Student: The target is a UBP-type domain-containing protein from Actinomycetes.

Target sequence: MKQCTHADALPHPDPEPRSETCPECLADGTHPVQLRICLTCGHVGCCDSSPGRHATEHHATSGHPVMRTFEPGEDWRWCFVDHVLV

Starting minibinder: QDYYRFDGVYFIPKSKKGLEALREFNRIAREQGFTEEEANENFRHYIIPMFGARFLRENFHIIR

Co-folded model of the target and the binder:
């Protein structure tokens, strides 16, 4: 149960961020609380403390399983499918 | 569960947002088949990636 394989299929190196901030927040007129980057495609989306929850929405629509933090000074990756750090 | 506990530290919701996030994790834990011990171990590992560490501090009592 603690074994997650979703990181095995990710591109190497990590994709470039598609934007400097969350484009959905810009479109919505909201401010992201923290940012995440999708490790499949580079989508930059806001965290679940943000009104739009756009990183979670990106996972729901794309099926892409793994994000990492896009905050300075942090270093972790998260699998939405298995709900674990990877 | 109405709170989570890991390594002697308790995480007790102190706001509506904290309670809602805790209840969402309760649902995830049931769907994933987490034991009580697994859920306690993983609660903050859910909150920090999804919401951020500031959310945990602002919406939970963190008690040793």
């Amino acid at each position: 149960m603690k074994q997650c394989t979703h990181a095995d299929a990710l591109p190497h190196p990590d994709p470039e961020p598609r934007s400097e901030t969350c484009p959905e927040c810009l479109a919505d007129g909201t401010h992201p609380v923290q940012l995440r980057i999708c490790l499949t495609c580079g989508h930059v989306g806001c965290c679940d403390s943000s009104p739009g929850r756009h990183a979670t929405e990106h996972h729901a629509t794309s099926g892409h399983p793994v994000m990492r933090t896009f905050e300075p000074g942090e270093d972790w990756r998260w699998c939405f499918v298995d709900h674990v750090l990877v | 569960q109405d709170y989570y506990r890991f390594d002697g530290v308790y995480f007790i919701p102190k706001s509506k947002k904290g309670l809602e996030a805790l209840r969402e994790f309760n649902r995830i834990a049931r769907e994933q088949g987490f034991t009580e011990e697994e859920a306690n171990e993983n609660f903050r590992h859910y909150i920090i990636p999804m919401f951020g560490a500031r959310f945990l501090r602002e919406n939970f009592h963190i008690i040793r």

All structures and binding outcomes here are computed, not measured.

How would you tag the binder variant F51Y: better, worse or tie?

Tutor: Better, by a large predicted margin, so it becomes the running best. Like phenylalanine, Tyr51 in the binder's second helix rests against target Asp48 and makes a backbone hydrogen bond to target Ser49. These unchanged contacts don't explain the gain.

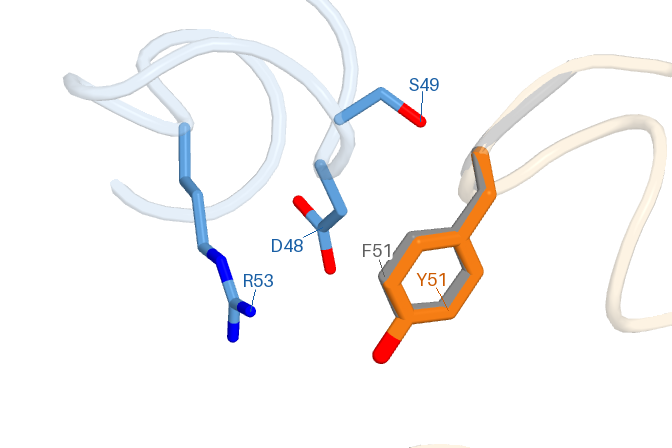
F51Y, with the old side chain in gray, the new one in orange, and target Asp48, Ser49 and Arg53 in blue. Throughout, dashed lines are the polar contacts of just the one model drawn; the text goes by what most predictions agree on, which may be fewer bonds.

Student: If E38F/N42F were built, would it beat the running best?

Tutor: Probably not; it is predicted to fall far short. In the second helix, Glu38 hydrogen-bonds to the backbone of target Met1, while Asn42 has no steady partner. With two bulky rings there, the binder has no reliable placement, and neither substitution can be blamed alone.

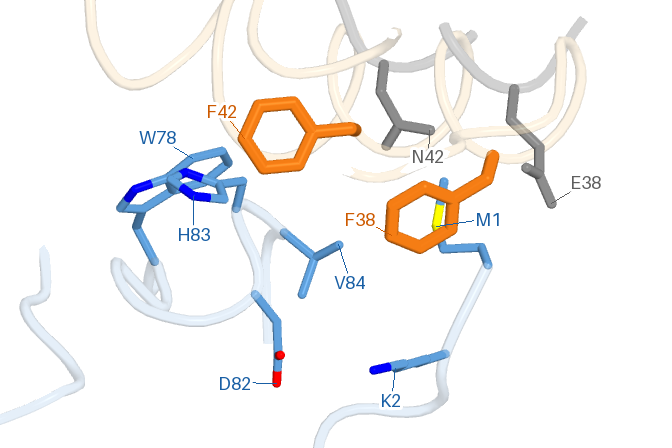
E38F/N42F overlaid on the earlier pose, with target Met1, Trp78 and His83.

Student: Is P49L/Y51M likely to reinforce the interaction?

Tutor: No, it is expected to undermine it badly. Binder Pro49 lies against target Trp76 and Trp78, with a backbone hydrogen bond to target Arg36, and binder Tyr51 meets target Asp48. With both rings replaced by flexible chains, the pose is too uncertain to describe.

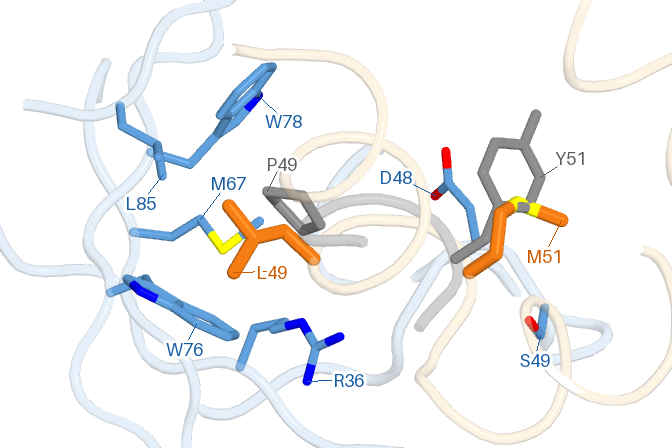
P49L/Y51M with target Arg36, Asp48, Trp76 and Trp78.

Student: Is I28H better, worse or a tie?

Tutor: Far worse, by prediction. Ile28, in the binder's first helix, presses against target His83, and with histidine no dependable pose emerges. A polar ring may be a poor substitute for that nonpolar surface.

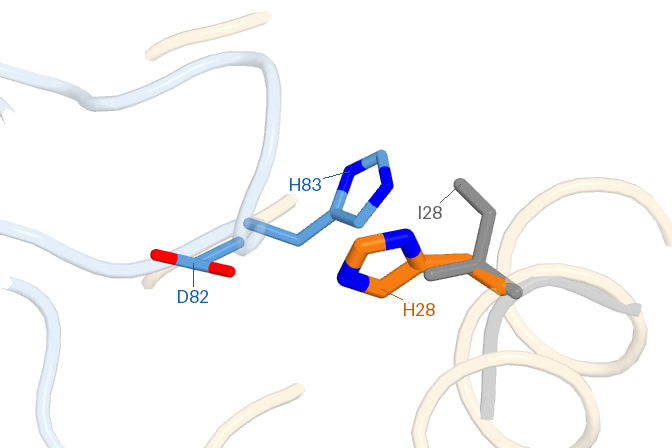
I28H overlaid on the earlier pose, with target Asp82 and His83.

Student: Would H45Q/P49A outdo the running best?

Tutor: Most likely, yes; the predicted gain is large, and both substitutions carry forward. Binder Gln45 touches target Leu85 as histidine does, and binder Ala49 keeps proline's contacts with target Arg36, Trp76 and Trp78. Alanine generally suits a helix better than proline, but neither substitution is isolated here.

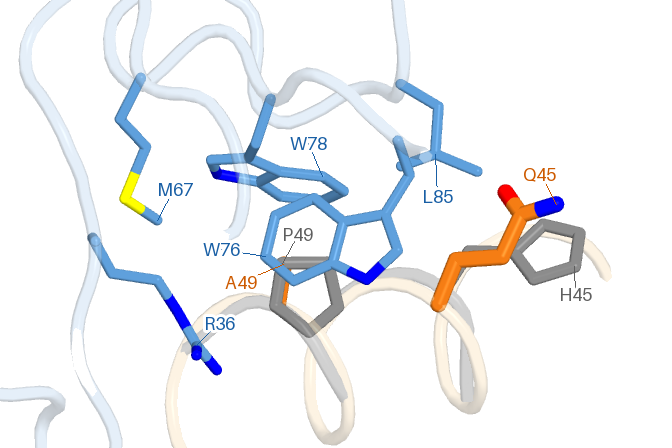
H45Q/P49A with target Arg36, Trp76, Trp78 and Leu85.

Student: Should E38S/I48W strengthen the interaction?

Tutor: No, it is predicted to weaken it. Binder Trp48 keeps isoleucine's backbone hydrogen bond to target Arg36 and adds contact with target Trp76. However, the short Ser38 loses glutamate's hydrogen bond and packing with target Met1, which may outweigh that addition.

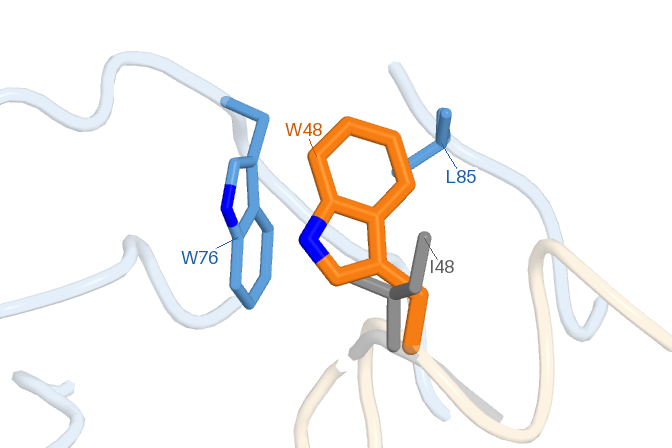
I48W with target Trp76 and Leu85.

Student: Which tag fits I28E/N42S?

Tutor: Worse, in the predictions. Binder Glu28 still touches target His83 and adds a hydrogen bond to it. Binder Ser42 bonds to that histidine's backbone, as Asn42 does in the running best. Binder Gln32 and Tyr46 gain contacts too, so the decline isn't obvious; partly burying a charge may be costly.

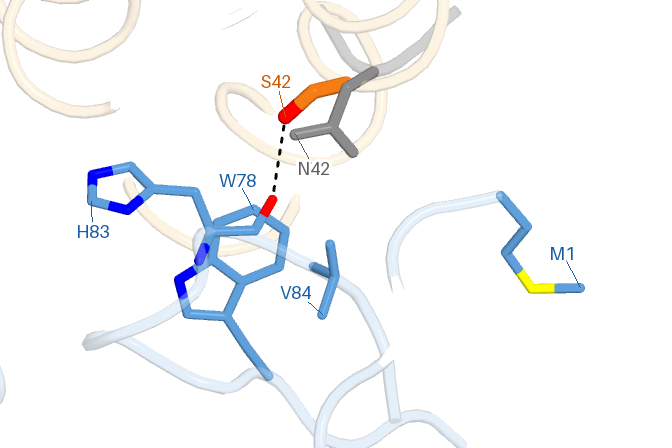
N42S with target Met1, Trp78, His83 and Val84.

Student: Assuming Q32R were made, would it bind better than the running best?

Tutor: Probably not; they are predicted to be even, so Gln32 stays. Arginine keeps this first-helix position against target His83 and adds a salt bridge to target Asp82. Surface salt bridges often yield little, since water already satisfies both charges.

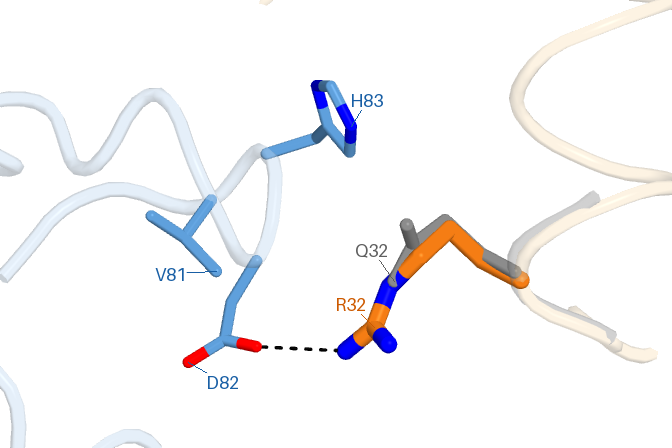
Q32R with target Val81, Asp82 and His83.

Student: Is the interaction likely to be reinforced by N42L?

Tutor: No, predicted binding is left as is, and Asn42 stays. Leucine gives up the hydrogen bond to the backbone of target His83 and leans on target Met1 instead, apparently an even trade.

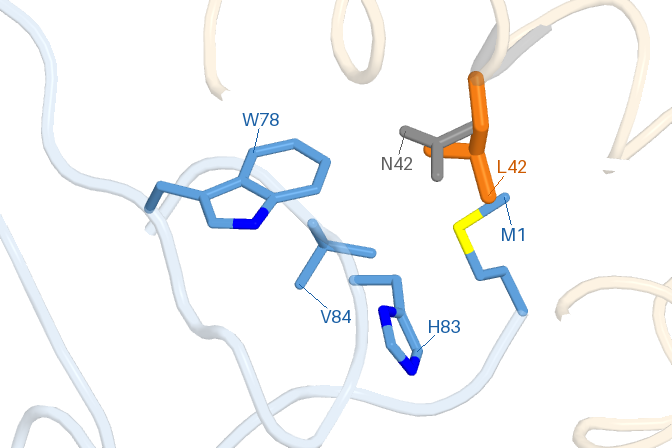
N42L with target Met1, Trp78, His83 and Val84.

Student: Better, worse or tie for F34W/Q45H?

Tutor: Better, as computed, and it becomes the running best. In a binder loop, Phe34 only grazes target Asp82 and His83, whereas the larger Trp34 settles against target Met1 and His83. The restored His45 keeps the contact with target Leu85, while binder Met50 stops packing against target Asp48. Tryptophan's reach plausibly helps, though the credit belongs to the pair.

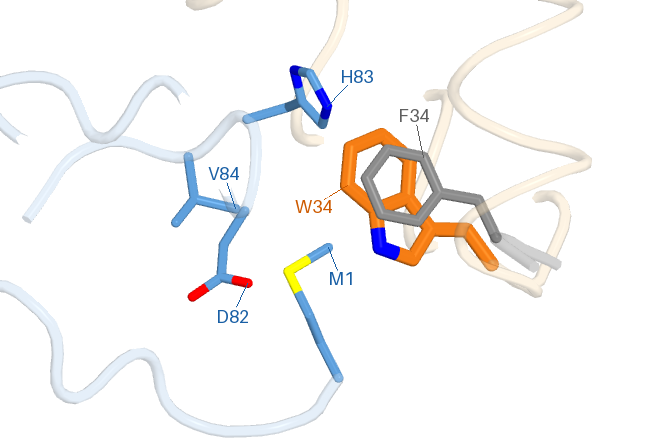
F34W with target Met1, Asp82, His83 and Val84.

Student: Would a binder with A49W beat the running best?

Tutor: Probably not; it is expected to fall well short. Binder Ala49 tucks against target Trp76 and Trp78, its backbone bonded to target Arg36. Tryptophan leaves no trustworthy pose, which suggests it is too big for the space.

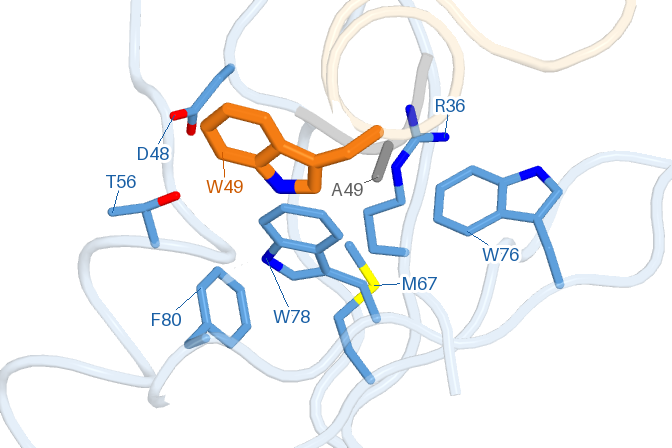
A49W with target Arg36, Met67, Trp76 and Trp78.

Student: Is E38D likely to tighten the interaction?

Tutor: No, it is predicted to change little, so Glu38 stays. The shorter aspartate keeps the charge, along with the hydrogen bond and packing at target Met1. Binder Asn42 also comes to touch that methionine, without evident benefit.

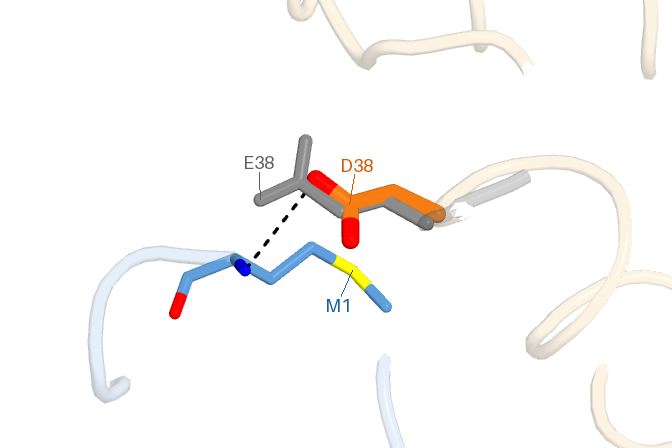
E38D with target Met1.

Student: How would you tag I28Q?

Tutor: Worse, by prediction. Binder Gln28 keeps the contact with target His83 and adds a hydrogen bond, while binder Gln32 gains contacts with target Val81 and Asp82, and binder Trp34 with target Val84. Nonpolar packing at position 28 seems worth more than a polar bond.

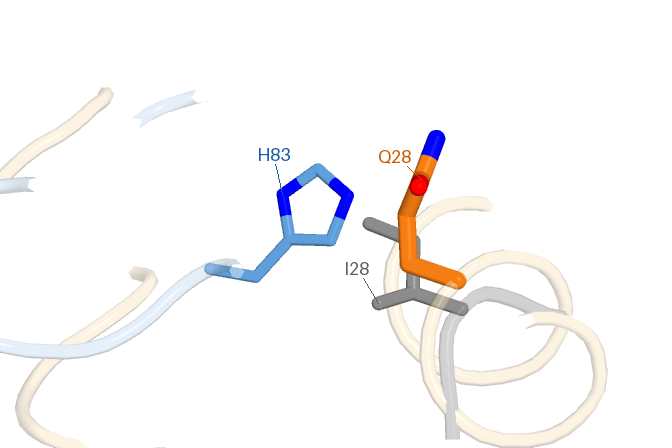
I28Q with target His83.

Student: If built, would M50L/F55D surpass the running best?

Tutor: Probably not; its computed binding falls short. Binder Leu50 keeps methionine's backbone bond to target Asp48 and its packing against target Trp78 and Phe80, and also rests on that aspartate. In the third helix, Asp55 hydrogen-bonds to target Ser49, which Phe55 only brushes. Binder Asn42 loses its bond to target His83, but the cause of the decline is unclear.

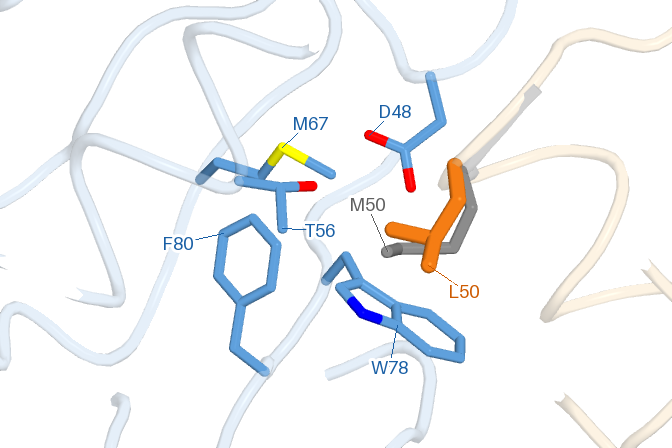
M50L with target Asp48, Trp78 and Phe80.

Student: Would you expect I28T/A49F to reinforce the interaction?

Tutor: No, it is predicted to undermine it severely. Binder Thr28 still touches target His83. Binder Phe49 keeps its backbone bond but leaves target Trp76, lying against target Arg36, Met67, Arg68, Thr69, Trp78 and Phe80. Binder Glu24 gains a salt bridge to target Arg53 but nears the like charge of target Asp48. The ring may shift the binder unfavorably, though threonine could contribute too.

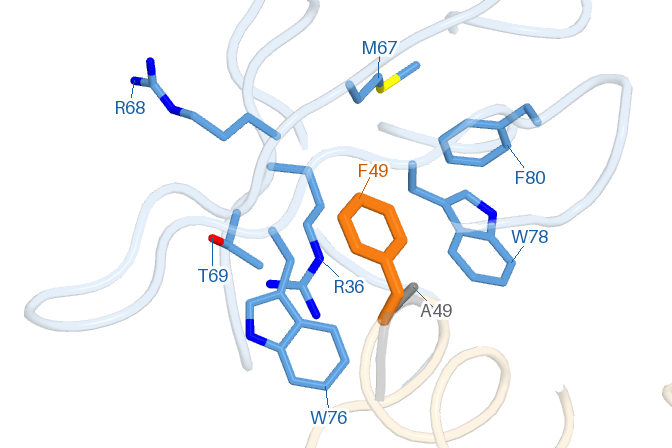
A49F with target Arg36, Met67, Arg68, Thr69, Trp76, Trp78 and Phe80.

Student: Does R44P rate as better, worse or a tie?

Tutor: A predicted tie, so Arg44 stays. Neither residue makes steady contact with the target. Proline often disrupts helices, but no cost shows at this spot in the binder's second helix.

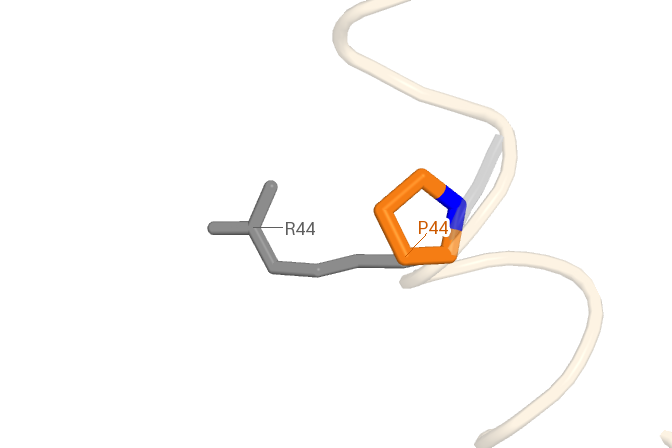
R44P, with no target residue near enough to draw.

Student: Would E38P/A49G come out ahead of the running best?

Tutor: Probably not; it is predicted to trail far behind. Binder Pro38 loses hold of target Met1. Binder Gly49 keeps the backbone bond to target Arg36 but lacks alanine's methyl group to meet target Trp76 and Trp78. Binder Ile48 picks up target Trp76, while binder Asn42 loses its bond to target His83. Both substitutions may also destabilize the helix.

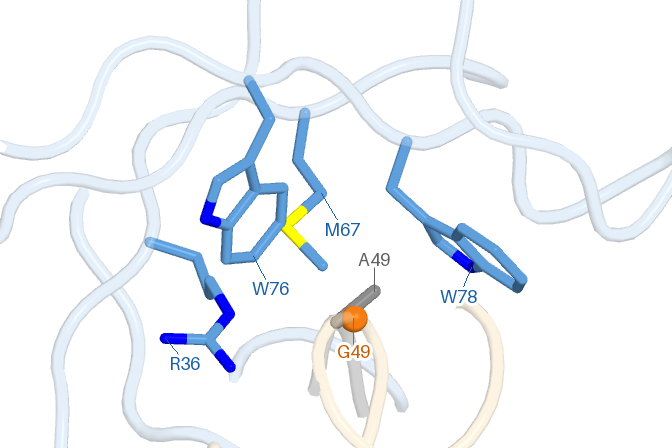
A49G with target Arg36, Met67, Trp76 and Trp78.

Student: Is Y51F likely to strengthen the interaction?

Tutor: No, predicted binding is about the same, so Tyr51 stays. Phenylalanine keeps the contacts with target Asp48 and Ser49. Binder Met50 regains packing on that aspartate, and binder Asn42 loses its bond to target His83. Given the large gain from F51Y earlier, the hydroxyl's value may depend on the rest of the binder.

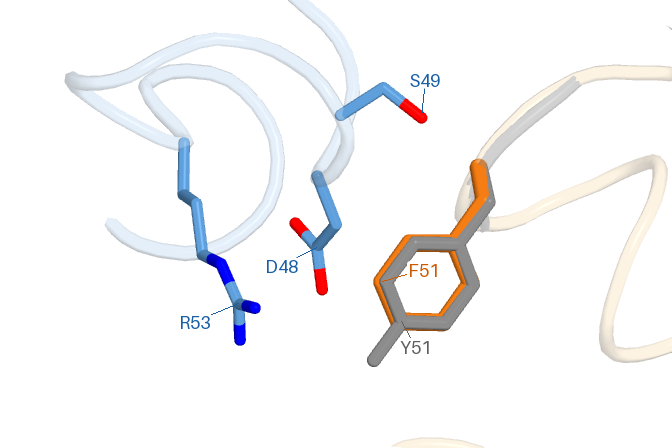
Y51F with target Asp48, Ser49 and Arg53.

Student: Which design is best overall?

Tutor: The one carrying F34W/P49A/F51Y relative to the start. It is predicted to bind far better than the starting design, with a confidently modelled interface.

Its sequence: QDYYRFDGVYFIPKSKKGLEALREFNRIAREQGWTEEEANENFRHYIIAMYGARFLRENFHIIR

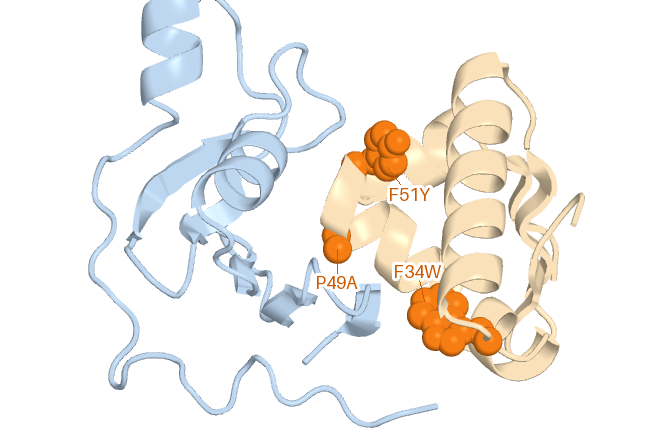
The final complex, with the target in pale blue, the binder in pale orange and the F34W/P49A/F51Y side chains as orange spheres.

Student: What does this target want from a binder?

Tutor: The predictions favor a second helix whose backbone at positions 48 to 51 hydrogen-bonds to target Arg36, Asp48 and Ser49, while binder Tyr46, Ala49 and Met50 cover the target's aromatic patch of Trp76, Trp78 and Phe80. Position 49 does best with a small side chain, and position 51 with an aromatic one, tyrosine being the safer choice.

Around target His83 and Met1, they favor nonpolar Ile28 and the broad ring of Trp34 on the binder, with either acidic residue at 38. Binder positions 32, 42 and 44 tolerate some change, and histidine or glutamine at 45 can meet target Leu85.

They disfavor polar residues at 28 and bulk at 49. On the evidence of paired substitutions only, glycine at 49 and losing position 38's hold on target Met1 also look unfavorable. An extra hydrogen bond or salt bridge does not by itself promise better predicted binding.